Designing a minibinder for a PA2169 family helical surface

The site on this PA2169 family four-helix-bundle protein from Flavobacteriaceae posed a problem of mixed chemistry. Its helices displayed hydrophobic side chains among many charged and polar ones, so a binder had to cover the greasy surface without leaving buried polar groups short of partners. All structures and binding effects described here are model predictions, not experimental findings.

Target sequence: MNTKSKQIAESLNSILVKNIDAQNGFQRAIDHTENELLKAYFKSLAQGRKTFIEELKDELTYYGESYEFSGTISEDIHLGWVDFKLLFTSNTDEAMLKEAIRGEETSLQEYKNILKSEKFPERTETLLQNQLDRIQTNLVQTQEIKNSIISS

Starting minibinder, 69 residues: MKLSKKELKELVKALTRMNDIFYDKVLPEIRKIFSSENYSPLQNEYNEATKAFDKVNVDLIKLLIELSR

The predicted pose of the binder on its target:
């Protein structure tokens, strides 16, 4: 693997970790809400992140990296949602949705940063851009769901 | 029209099963077809299907919120 492929793999590993953090955050929201509709919604967001994780693992395999080899996947995942402990201090559905919005905003910015700072081959750029578009949509939709719950 | 708690639970269960099948079973099999190759039109259809399914999921959740108030 040349130096550029190694830089690409490092960027993909960084985003992989952020998606694992987000998946864990949505799982904690599932565990704390008693609203069955919000459980289903947060589960769908977690499933979306699981899909991103698998897509990124496949892309890392394409560049000749396995996450076993890279050693960059950590079970000590506390970095992606720095404010996640706030969900445990407030258990209202509104607070959980606000934290989900903050997490989506953080993910969106991270994707924008790596797409701006790294020139990816077309297949990888397409992958990351599609994930970015889905995160952007999720952000808007989470805001709409929050507004629907407040207005009821 | 309003939903009973039982009707809501049944609809949420159906939505959850639909999402489990699509995201956890169907999408991985489609990815196996193109992930080891160069970019292909199948990847475009995969991406469009995931976006469409996300939208249906959210639209259904918003509708169920309105029907359950």

The binder laid two helices against the site. Each variant made one substitution in the incumbent, the best design so far, and was compared with it.

What T to N at position 16 produced was tighter predicted binding. In binder helix 1, threonine had rested against the target's K43, whereas asparagine only grazed A40 and K43. Elsewhere, binder D54 lost its salt bridge to target R134. These contacts did not explain the gain, but N16 was carried forward.

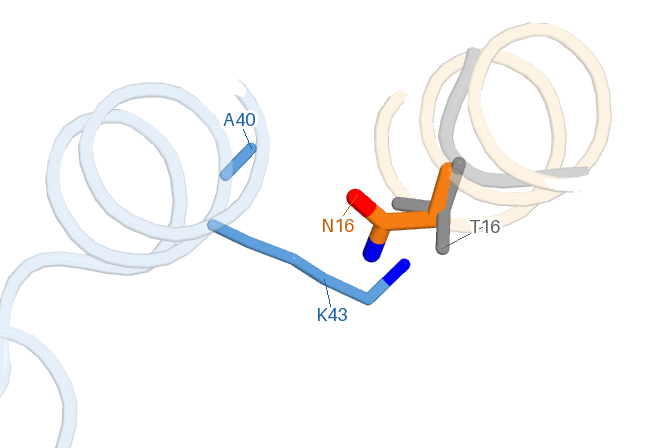
T to N at position 16, with the old side chain gray, the new one orange and target residues A40 and K43 blue. In every panel, a dashed line is a polar contact in that particular model; the text follows the consensus of the predictions, so the two can differ.

The modelled interface after N to W at position 19 was far less stable. The helix 1 asparagine had lightly touched the target's S44 and Q47. Tryptophan pressed against target A40 and S44, but binder V12 lost target L37, and binder V58 lost target Y41 and I145. The bulky ring probably disturbed hydrophobic packing on both binder helices.

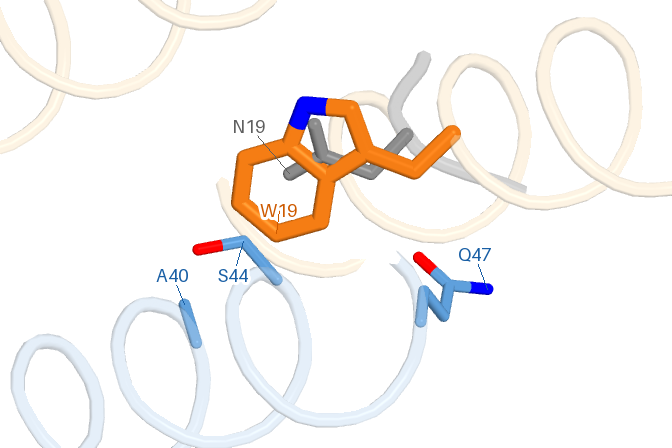
N to W at position 19, beside target A40, S44 and Q47.

Once T to R at position 50 was introduced, the design became a far weaker binder in the prediction. Threonine, in helix 2, had leaned on the target's R134. Arginine reached target F52 and formed a salt bridge with E55, but also brought its positive charge close to R134. Repulsion or crowding may have outweighed the new pairing, and packing on target I145, I149 and S152 was also lost.

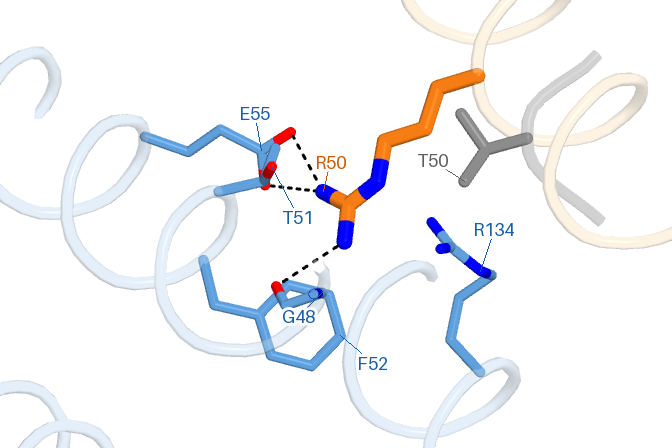
T to R at position 50, among target G48, T51, F52, E55 and R134.

Substituting T to Y at position 50 produced much weaker predicted binding. Tyrosine still met the target's R134, but binder S35 and E37 lost their backbone hydrogen bonds to target R123, and binder N38 lost its bond to target Y62. Since a neutral residue also fared badly here, excess size was the likelier shared cause.

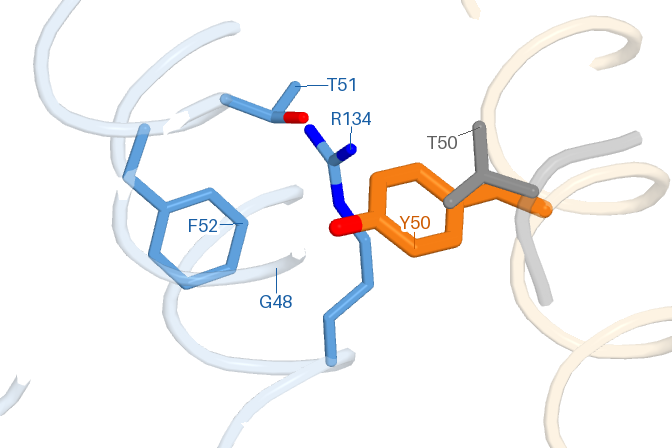
T to Y at position 50, among target G48, T51, F52 and R134.

The computed interface after N to V at position 16 was about as stable as before. Valine sat more firmly against the target's A40 and K43, while binder V58 and I61 lost contact with target I145, possibly an even trade. The position did not appear to require a polar group, and the incumbent kept N16.

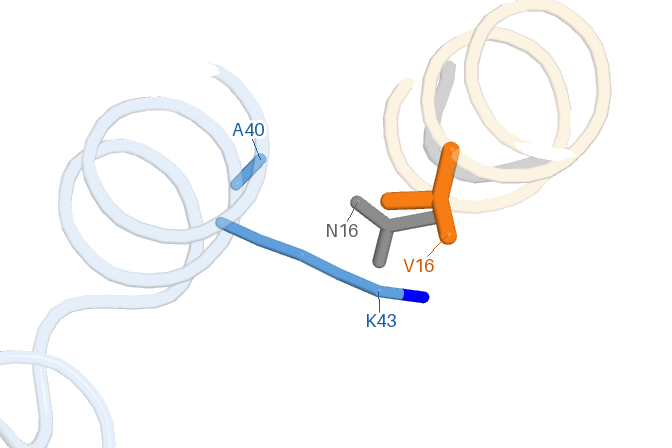
N to V at position 16, beside target A40 and K43.

With V to N at position 12, the design became a weaker predicted binder. This helix 1 valine had covered the target's L37, whereas asparagine hydrogen-bonded to the backbone of target E36. An amide must give up bonds to water to make such a contact, so it probably could not repay the lost hydrophobic packing.

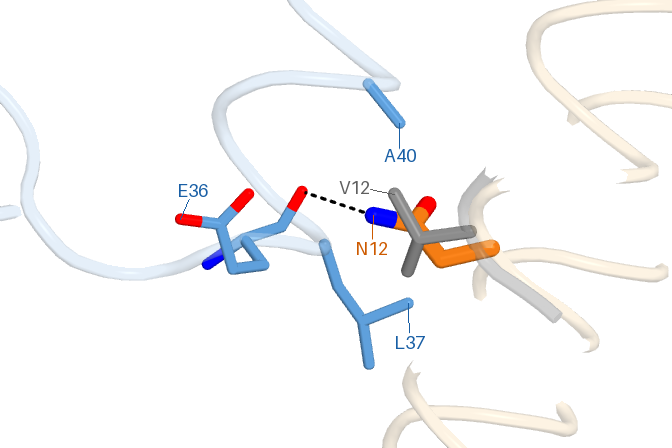
V to N at position 12, near target E36, L37 and A40.

What R to H at position 69 produced was essentially unaltered predicted binding. The binder's terminal arginine had hydrogen-bonded to the target's S152 and the backbone of S148. Histidine kept only packing against S152, which suggested that those bonds were worth little, as is common at flexible chain ends. R69 stayed.

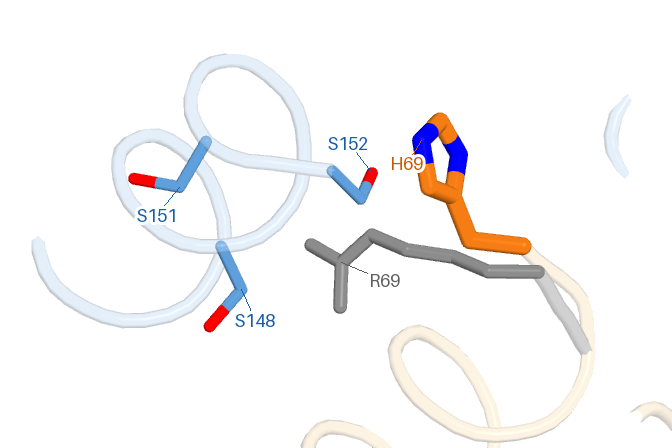
R to H at position 69, near target S148, S151 and S152.

The interface after L to M at position 27 was predicted to be less stable. The helix 1 leucine had scarcely reached the target's T51, and methionine made fuller contact with it. That did not account for the decline, although immobilizing a more flexible side chain can carry a cost.

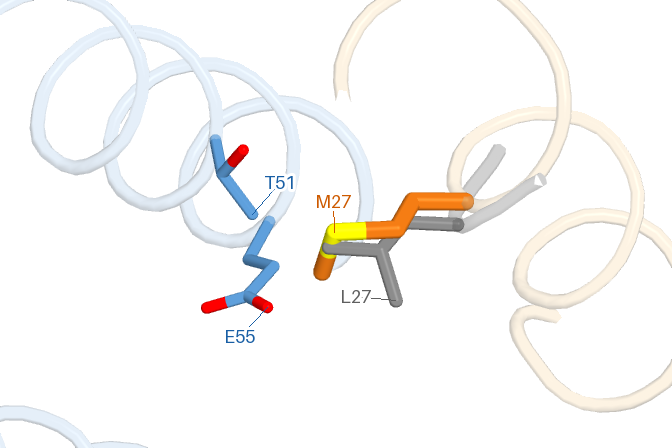
L to M at position 27, beside target T51 and E55.

Once K to N at position 51 was introduced, the binder's expected affinity fell. Lysine, in helix 2, had lain against the target's R134, which the shorter asparagine hardly reached. The binder loop's backbone bonds to target R123 also disappeared. Lysine's long hydrocarbon stem may have supplied useful packing, even beside another positive residue.

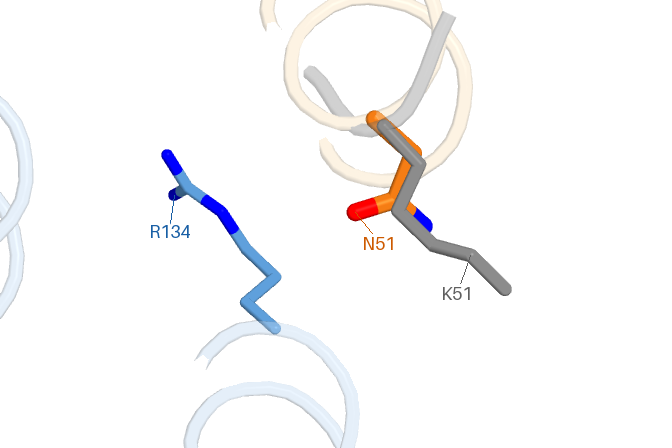
K to N at position 51, beside target R134.

Substituting N to Q at position 47 produced weaker computed binding. Both amides rested on the target's N130 from helix 2, and binder D54 even regained its salt bridge to target R134. The contacts offered no clear cause, though the extra methylene may have placed the amide less well.

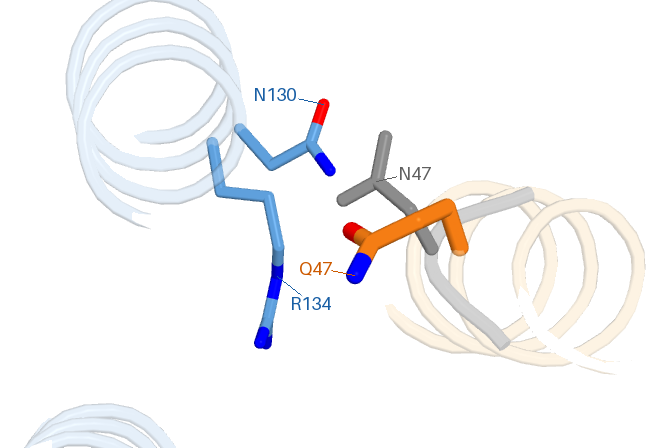
N to Q at position 47, beside target N130 and R134.

The modelled interface after I to L at position 65 was about as stable as the incumbent's. Late in helix 2, isoleucine had touched the target's L37, S148 and I149. Leucine kept L37 and I149 and exchanged S148 for I145, so the isomers seemed to cover this patch comparably. I65 was retained.

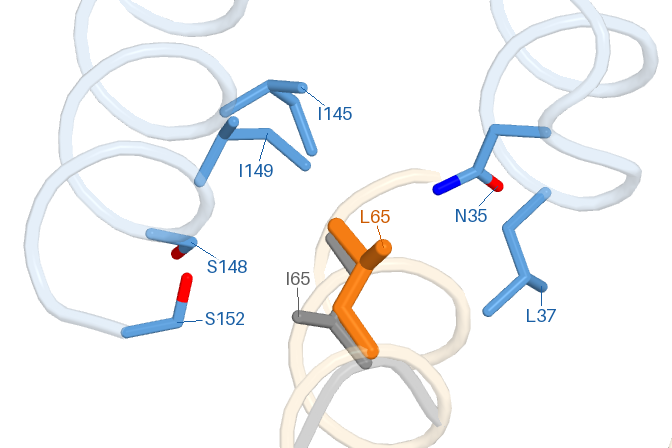
I to L at position 65, among target N35, L37, I145, S148, I149 and S152.

With N to T at position 47, the design became a weaker binder in the model. Threonine added a hydrogen bond to the target's N130, but binder R31 slipped off target E55 and binder S35 lost its backbone bond to target R123. With glutamine also disfavored, asparagine's particular reach and shape appeared to suit this polar spot.

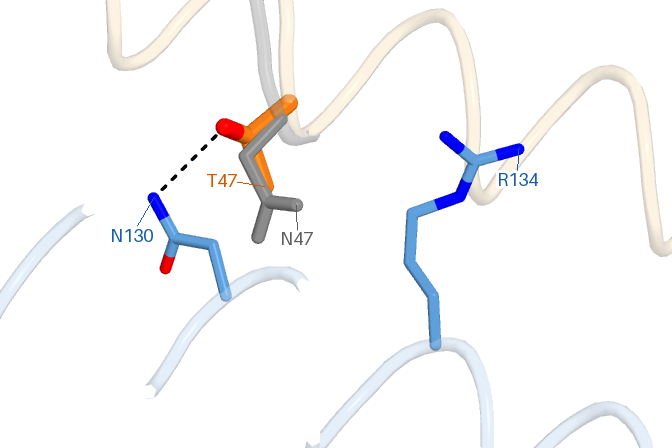
N to T at position 47, beside target N130 and R134.

What R to K at position 69 produced was much the same predicted binding. Lysine kept the bond to the target's S148 backbone and bonded to S151 in place of S152. The terminal contacts again looked interchangeable, and the incumbent stood.

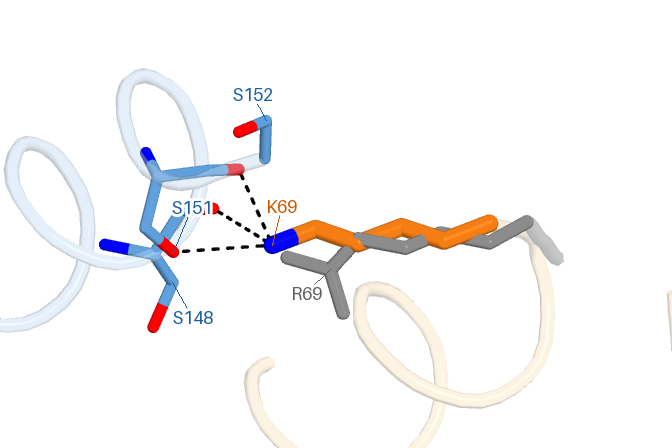
R to K at position 69, near target S148, S151 and S152.

The computed interface after K to V at position 62 was roughly as stable as before. The helix 2 lysine had formed a salt bridge with the target's E144 and touched I145, while valine met only S148. Water competes strongly for charged groups, which may be why the bridge was dispensable. K62 remained.

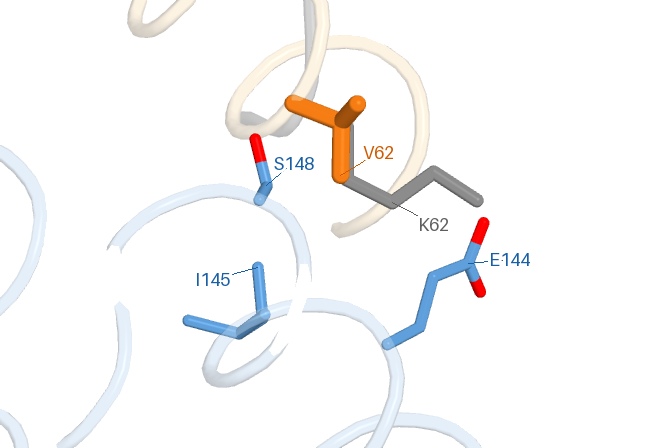
K to V at position 62, near target E144, I145 and S148.

Once I to T at position 65 was introduced, the design was predicted to bind neither more tightly nor more weakly. The smaller, more polar threonine held on to the target's I149 but gave up L37 and S148. As with leucine, the position appeared tolerant, perhaps because other binder residues also covered target L37. The substitution was not kept.

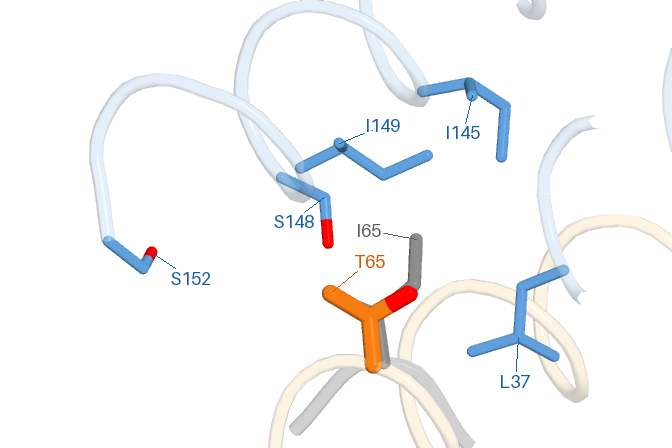
I to T at position 65, among target L37, I145, S148, I149 and S152.

Substituting S to I at position 40 produced tighter predicted binding. Near the start of helix 2, serine had made no lasting contact, whereas isoleucine settled against the target's E122 and R123, probably using the hydrocarbon portions of those charged side chains. Binder Q43 gained packing on target L127, and binder N44 a hydrogen bond to target N130. These gains apparently outweighed losing the loop's backbone bonds to target R123 and binder R31's contact with target E55. I40 was carried forward.

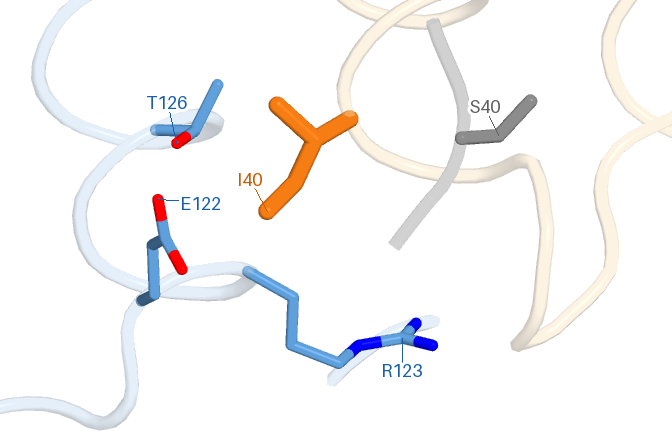
S to I at position 40, with the old binder laid onto the new pose, near target E122, R123 and T126.

The best design overall combined T to N at position 16 with S to I at position 40. It was predicted to bind better than the starting design, with a confidently modelled interface.

Final sequence: MKLSKKELKELVKALNRMNDIFYDKVLPEIRKIFSSENYIPLQNEYNEATKAFDKVNVDLIKLLIELSR

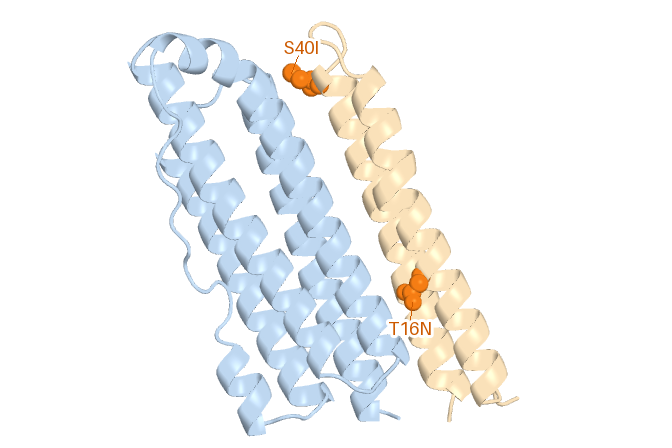
The final complex, with the target pale blue, the binder pale orange and side chains that differ from the start as orange spheres.

The predictions favored a binder that matched the site's chemistry patch by patch. Hydrophobic binder residues L8, V12, L64 and I65 covered target L37, while binder V58 and I61 covered target Y41 and I145. Binder D20, D24 and R31 met opposite charges on target K43, K50 and the E54 and D58 pair, respectively, although these bridges were never tested by substitution. Among the binder positions that were varied, the predictions preferred hydrophobic valine at 12 and isoleucine at 40, asparagine or valine over threonine at 16, leucine at 27, asparagine at 47 and a long lysine at 51. Positions 62, 65 and 69 tolerated the alternatives tried.

Above all, the predictions favored keeping binder positions 19 and 50 small, avoiding tryptophan at the first and arginine or tyrosine at the second. An added hydrogen bond or salt bridge was no assurance of better predicted binding, and each had to be weighed against what was lost along the rest of the interface.